The target is flagellar assembly factor FliW from Kyrpidia: MGTQIWTRRGNGMNATTAGSSRTGGSAADVPLIRFEGGIPGFPDVRAFVLQTIPDHERWFRLIGEEGEPAFLVVDPFLIVPDYEIEVPDDLLPGAKQEDVMVLAIVRVPEDPREATVNLRAPLVVDMRHRRGVQWVPTESPHSLRHPLFPHRPEAVGV

The starting design is a 90-residue minibinder: SKTERKIAKLEKEYAKLMKKLRKNKRKLKKLLAAGGKDKKAVKKYKKRVAELSAQITLVLIKLIQNEDKLKEERKAAAASGGGAAAALNQ

This is the structural model for those sequences.
Amino acid sequence: MGTQIWTRRGNGMNATTAGSSRTGGSAADVPLIRFEGGIPGFPDVRAFVLQTIPDHERWFRLIGEEGEPAFLVVDPFLIVPDYEIEVPDDLLPGAKQEDVMVLAIVRVPEDPREATVNLRAPLVVDMRHRRGVQWVPTESPHSLRHPLFPHRPEAVGV
Amino acid sequence: SKTERKIAKLEKEYAKLMKKLRKNKRKLKKLLAAGGKDKKAVKKYKKRVAELSAQITLVLIKLIQNEDKLKEERKAAAASGGGAAAALNQ
Repeated sequence: MGTQIWTRRGNGMNATTAGSSRTGGSAADVPLIRFEGGIPGFPDVRAFVLQTIPDHERWFRLIGEEGEPAFLVVDPFLIVPDYEIEVPDDLLPGAKQEDVMVLAIVRVPEDPREATVNLRAPLVVDMRHRRGVQWVPTESPHSLRHPLFPHRPEAVGV
Repeated sequence: SKTERKIAKLEKEYAKLMKKLRKNKRKLKKLLAAGGKDKKAVKKYKKRVAELSAQITLVLIKLIQNEDKLKEERKAAAASGGGAAAALNQ
């Protein structure tokens, strides 16, 4: 009997609302999400705060508990409405599908207009138990560098 | 500092864009609540909302870049100031 695979086509309402936070006190009063394996490039940082961005729904900051690193992350289903990813059921043992949020890291290059989103290796977060992992499928149709800004007027910008 | 002034300017631009986004989202919601029968208007406001969202995302990326730059400038200033203070105490 092999590992079962769950197909994800959206983020659940519970996971979306659970990600909201209002920081008004010390750092200890913000919800922390543990990434036991870290996030690539930052293996020694294992606790992060997921912050909402006021009036910009489904965009978040993911910030290490000491203030670094800071990532811009986005709900990938906002970027590609028919986005679909297969997640093995043992990736986050004990997580319920309705509590899981899928988030994609935005790559921020020197030219902000060249920003991309990693749709191939998203973060999978159990919002109830506040733990996450970057899911790196062996095979994926999704781009590591999906453009955020699809149209650029090249003929005028010289 | 120069970076702090850039951040302040970007924050003002962000707030302006968010007001525009809310206004256009309200107009789109009204059209859809009426059944979406004016297809030209629905398409027009969907395009405006998408364009505003893209502009806001770009401003957020610029804010992150400048916030990171400010942190690096403050680390460099702290290291330089600390090194200079230590040398003077020799």

Every structure and binding outcome here is a prediction, with no experimental measurement behind it.

## Mutant 1

What is your call on R22→K: keep, cut or indifferent? Indifferent; predicted binding is flat, so the starting design remains the template, the best design so far. In the binder's first helix, R22 packs against target D55 and forms a salt bridge with it. Lysine hardly reaches D55, and binder K25 loses its bridge to target E57, suggesting that these charge pairs contribute little.

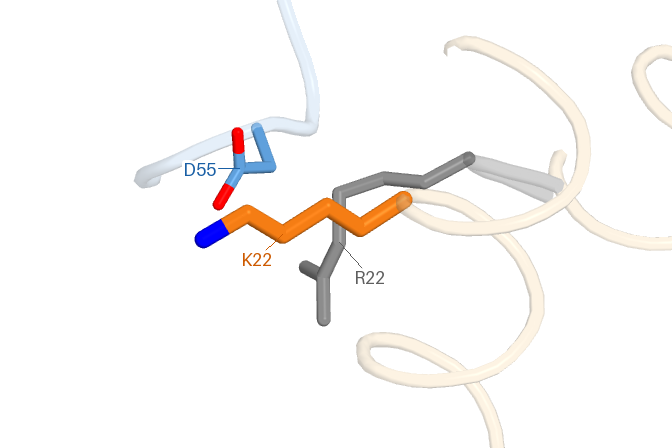
R22→K beside target D55, with the old side chain in gray, the new one in orange and the target in blue. Throughout, dashed lines are the polar contacts of just the one model drawn; the discussion ignores those that don't recur across predictions.

## Mutant 2

Would T57→R hurt the binder's grip? Yes, it is predicted to weaken binding, and the template stands. T57, in the second helix, hydrogen-bonds to target H56 and rests against W59 and F149. The mutant has no reliable pose, perhaps because a long, charged side chain fits poorly among these aromatic rings.

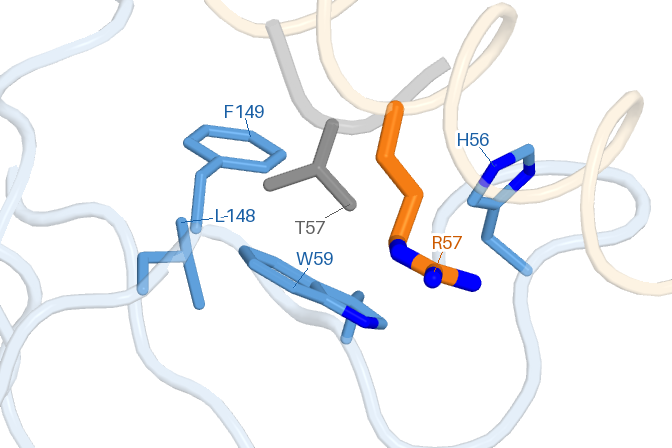
T57→R among target H56, W59, L148 and F149.

## Mutant 3

If I56→V and L60→S were made together, would the binder lose grip? Yes, its modelled grip loosens, and the pair is dropped. In the template, I56 lies against target H56 and L60 against target I53. The mutant cannot be placed confidently. Small, polar serine may give up a useful hydrophobic contact, though this pair alone cannot assign the blame.

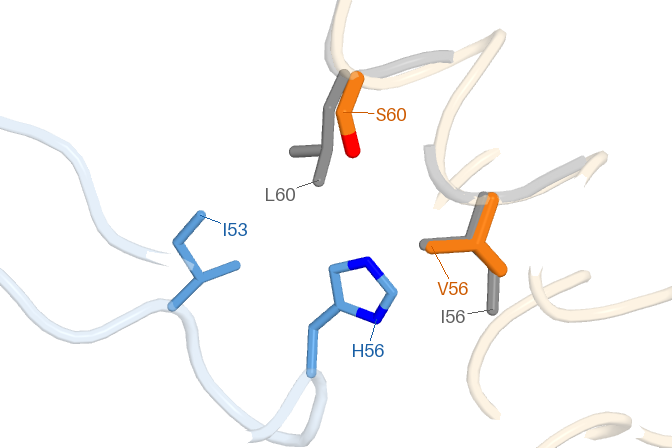
I56→V and L60→S, overlaid on the template's pose, near target I53 and H56.

## Mutant 4

Should R22→K with I56→V count as a gain-of-binding mutant? Yes, it gains predicted binding and becomes the template. K22 keeps the salt bridge to target D55, and V56 still meets target H56. Binder I64 gains packing on target R61, while binder K25 loses its bridge to target E57 and binder K71 its packing on target E68. Since R22→K alone is neutral, valine appears to make the difference, at least alongside K22, although the contacts do not show why.

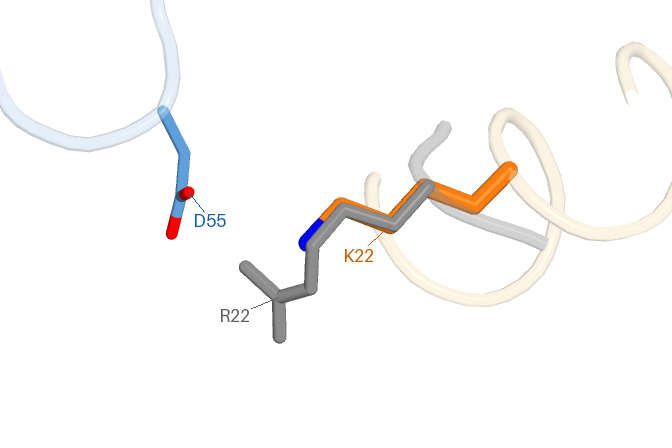
R22→K next to target D55.

## Mutant 5

Keep, cut or indifferent: where do you put Q65→Y with E67→G? Cut; computed binding worsens. Binder Q65 packs against target V108 and P112 and hydrogen-bonds to the P109 backbone, while binder E67 pairs with target R61. No dependable pose emerges for the mutant. Tyrosine may be too bulky for the target loop, or glycine may destabilize the helix.

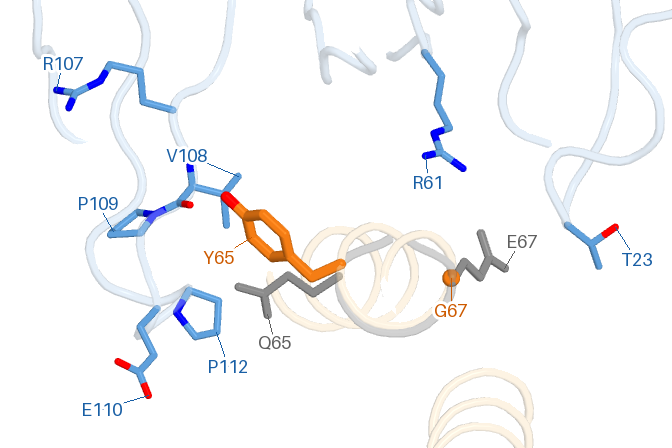
Q65→Y and E67→G, overlaid on the template's pose, with target R61, V108, P109, E110 and P112.

## Mutant 6

Would L60→I with Q65→Y hurt the binder's hold? Yes, binding is expected to weaken, so neither is kept. Template L60 touches target I53 and H56, and Q65 holds the loop around target P109, but the mutant's placement is uncertain. A second loss involving tyrosine casts suspicion on it, although isoleucine's contribution is not separated out.

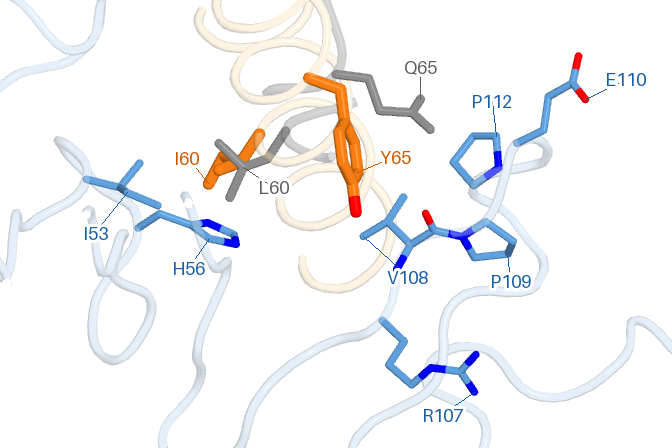
L60→I and Q65→Y, overlaid on the template's pose, near target I53, H56, V108, P109 and P112.

## Mutant 7

If T57→F were made, would the binder lose grip? Yes, its predicted grip slackens, and threonine stays. Binder T57 sits against target W59 and F149, which might seem good company for another aromatic ring. Yet the mutant finds no convincing pose, suggesting too little room for a large, rigid side chain.

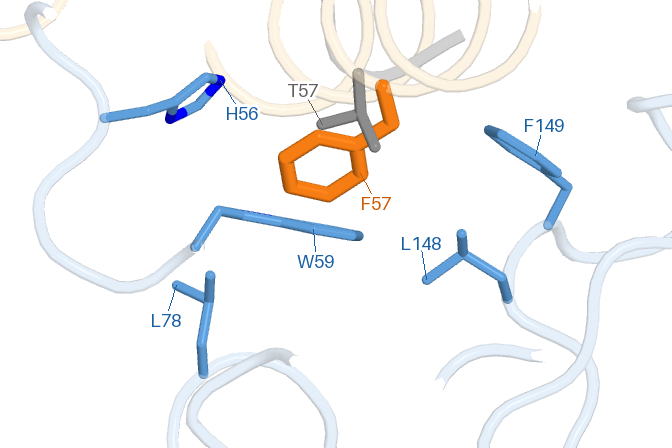
T57→F among target H56, W59, L78, L148 and F149.

## Mutant 8

Is E67→S with K75→A a gain-of-binding mutant? No, predicted binding is neutral, and the template is unchanged. Late in the second helix, E67 forms a salt bridge with target R61, and K75 with target E68. Neither replacement makes a lasting contact. These bridges seem dispensable, as charge pairs often are when water competes for them.

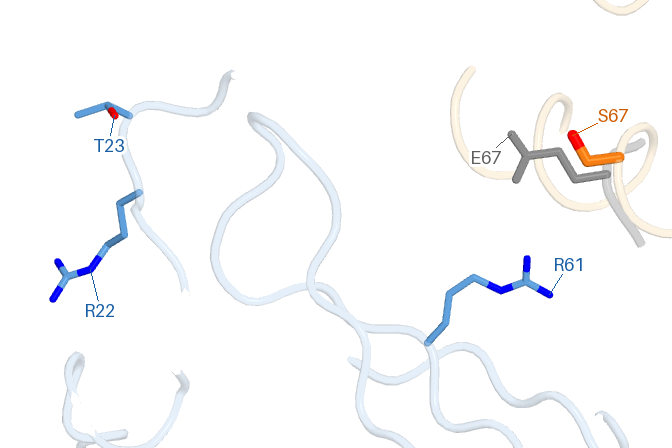
E67→S near target R22, T23 and R61.

## Mutant 9

What is your call on A54→E with L60→V: keep, cut or indifferent? Indifferent; modelled binding is flat, and neither is adopted. Binder A54 only grazes target F149, whereas glutamate packs against it. Valine preserves the contacts of L60 with target I53 and H56, so a smaller hydrophobic residue appears adequate here.

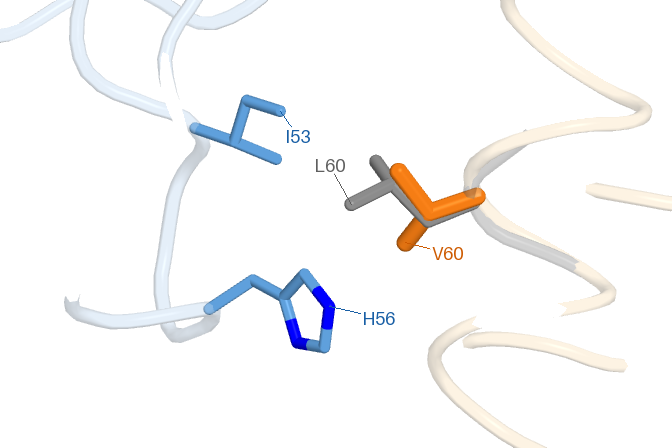
L60→V beside target I53 and H56.

## Mutant 10

Would T57→A with D68→I hurt the binder's grip? Yes, predicted binding falls sharply, and the pair is discarded. Binder T57 nestles against target W59 and F149, and binder D68 forms a salt bridge with target R61. The mutant has no trustworthy pose. Alanine may leave a gap by the rings and isoleucine cannot pair with arginine, so either or both could be responsible.

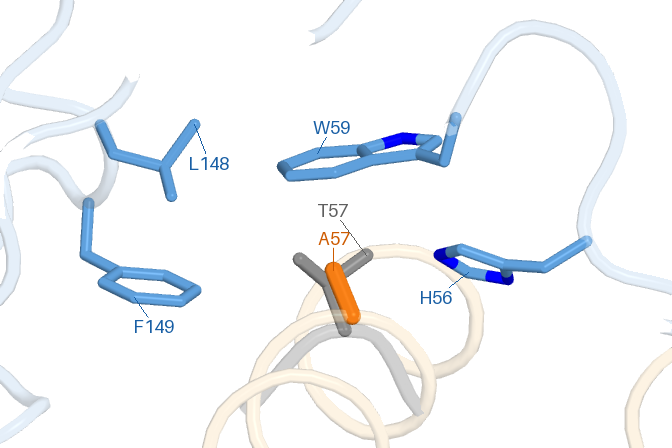
T57→A, overlaid on the template's pose, with target H56, W59, L148 and F149.

## Mutant 11

With L58→Y in place, would the binder lose grip? Yes, its computed grip loosens, so leucine stays. Binder L58 contacts target P112, R113 and F149. Tyrosine keeps P112 and R113 but trades F149 for target V158, and the pose shifts. The larger ring plausibly pushes the helix out of a better fit.

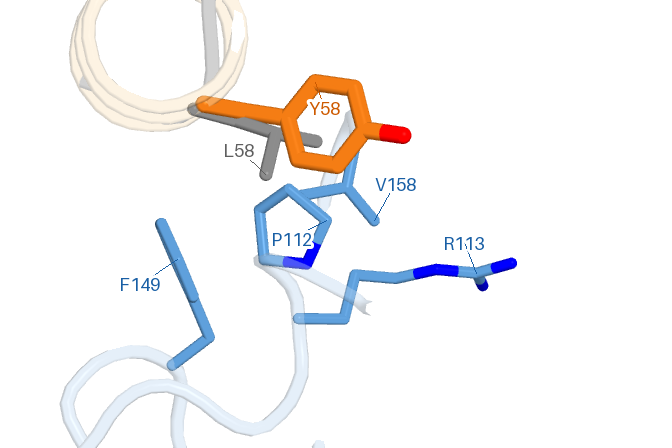
L58→Y among target P112, R113, F149 and V158.

## Mutant 12

Should E13→M with I61→L be considered a gain-of-binding mutant? Yes, predicted binding improves, and both substitutions enter the template. In the first helix, E13 has no persistent contact, whereas methionine reaches target V156. Binder K6 and L10 also settle against target V158. L61 retains isoleucine's contacts with target V108, P112 and F149. New hydrophobic packing on the target's tail may explain the gain, but leucine's shape could also help.

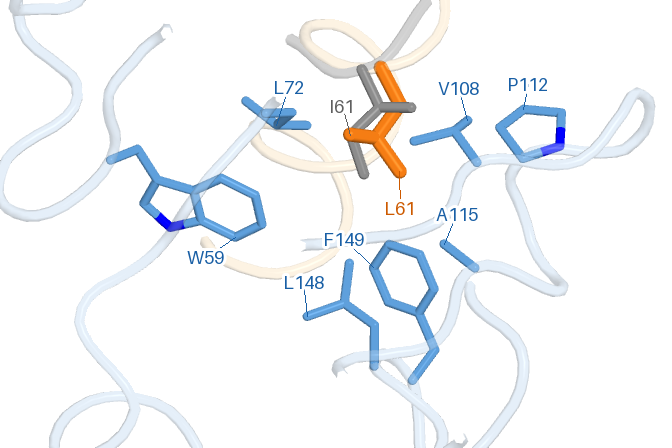
I61→L surrounded by target W59, V108, P112, L148 and F149.

## Mutant 13

Keep, cut or indifferent: what about Q65→W? Cut; predicted binding is far worse. Binder Q65 lies against target V108 and P112 and hydrogen-bonds to the backbone of P109 and E110. With tryptophan, the binder cannot be reliably positioned. Its bulky ring probably cannot reproduce the fit or bonding of glutamine's slim amide, consistent with the tyrosine mutants.

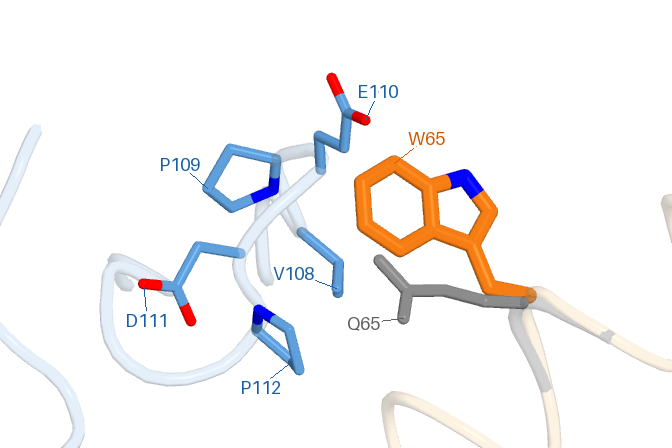
Q65→W, overlaid on the template's pose, beside target V108 through P112.

## Mutant 14

Would Y14→H hurt the binder's grip? No, it greatly improves predicted binding and joins the template. In the first helix, Y14 hydrogen-bonds to target H56 and the P54 backbone; histidine keeps only the H56 bond. Binder L60 and L61 now pack against target W59, while L60 leaves target I53 and binder T57 loses its bond to target H56. The smaller ring may let the second helix sit more snugly on W59, outweighing the lost contacts.

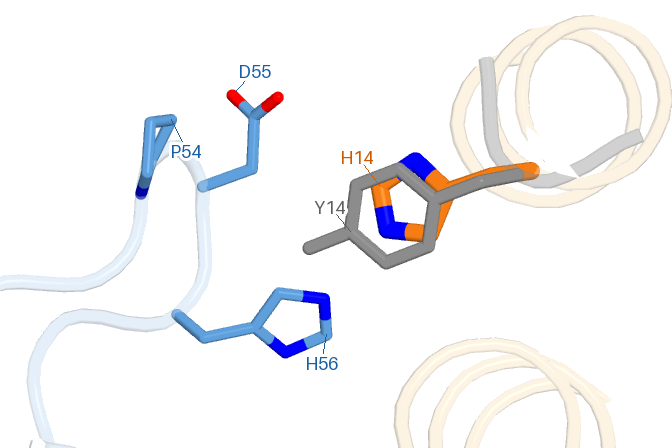
Y14→H near target P54, D55 and H56.

## Mutant 15

If L61→I and K75→H were made, would the binder lose grip? Yes, its modelled grip weakens, and the template stands. Isoleucine still meets target V108 and P112 but exchanges W59 and F149 for L148. Binder A54 also loses target F149, and histidine gives up the K75 bridge to target E68. That bridge seems dispensable in mutant 8, so poorer packing on the aromatic rings is the likelier cause, though neither substitution is tested alone.

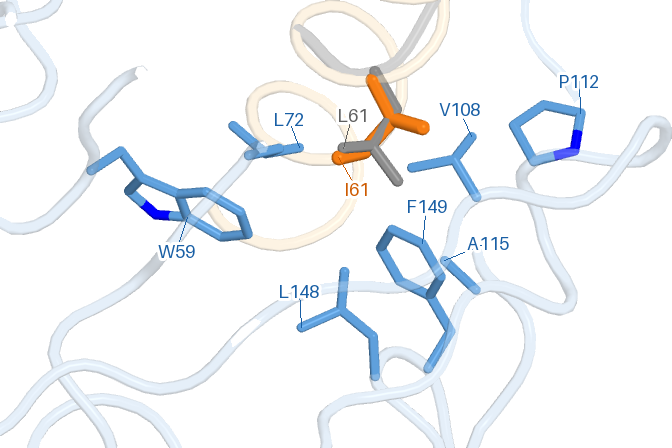
L61→I among target W59, V108, P112, L148 and F149.

## Mutant 16

Does A54→L qualify as a gain-of-binding mutant? No, computed binding is about the same, and alanine stays. Leucine keeps alanine's contact with target F149 and adds P150 and H151. Binder E51 gains hydrogen bonds to target H151 and the E154 backbone, but also approaches the negative charge of E154. That repulsion may offset the added contacts.

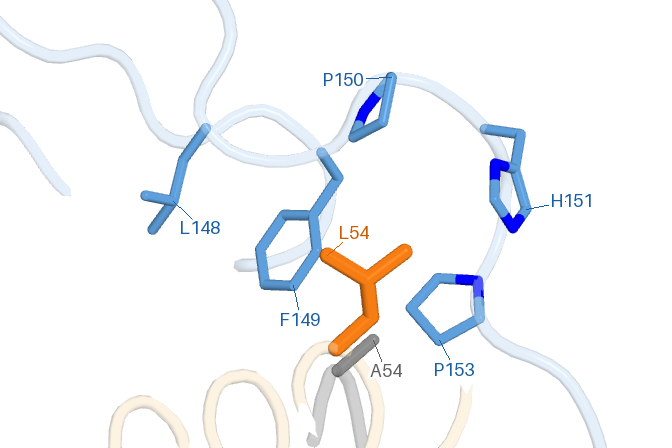
A54→L beside target L148, F149, P150, H151 and P153.

## Mutant 17

What is your call on K20→E with T57→L: keep, cut or indifferent? Indifferent; predicted binding holds level, and neither is carried forward. Binder position 20 makes no stable contact with either side chain. L57 keeps target W59 and F149 and adds L148. Meanwhile, binder L58 swaps target P153 for V156, and binder L60 and L61 lose target W59. Leucine seems to fit, but to redistribute packing without a net benefit.

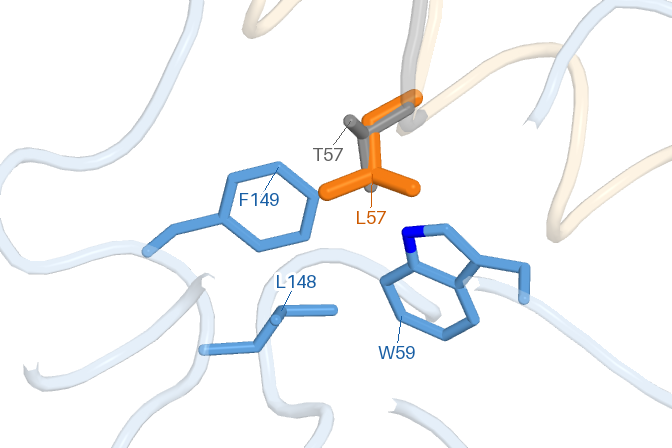
T57→L against target W59, L148 and F149.

## What FliW wants from a binder

The best design is mutant 14, predicted to bind far better than the start, with a confidently modelled interface. It carries E13→M, Y14→H, R22→K, I56→V and I61→L: SKTERKIAKLEKMHAKLMKKLKKNKRKLKKLLAAGGKDKKAVKKYKKRVAELSAQVTLVLLKLIQNEDKLKEERKAAAASGGGAAAALNQ

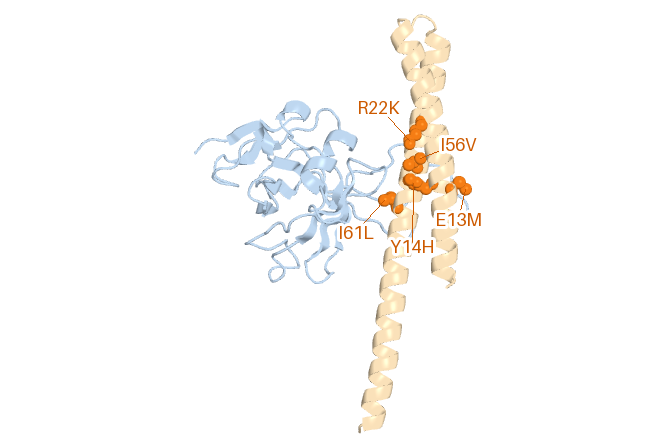
The final complex, with the target in pale blue, the binder in pale orange and side chains that differ from the start as orange spheres.

The predictions favor a second helix that lays moderately sized, mostly hydrophobic side chains across target W59, V108, P112 and F149. On the binder, that means threonine or leucine at 57 and leucine at 58 and probably 61. Valine suits 56, and leucine or valine appears adequate at 60. Glutamine is favored at 65, where it bonds to the backbone of target P109 and E110.

In the first helix, the clearest preference is histidine at 14, facing target H56. Methionine at 13 adds packing on target V156, although its predicted benefit is seen only together with L61. Salt bridges from binder positions 22, 67 and 75 appear optional, while the one from D68 is safer retained, since its role is unresolved.

The predictions argue against arginine or phenylalanine at 57, tyrosine at 58 and large aromatic residues at 65. Alanine at 57 and serine at 60 are also suspect, though both appear only in paired substitutions. Overall, they favor a close fit around target W59 and F149 over extra contacts at the rim.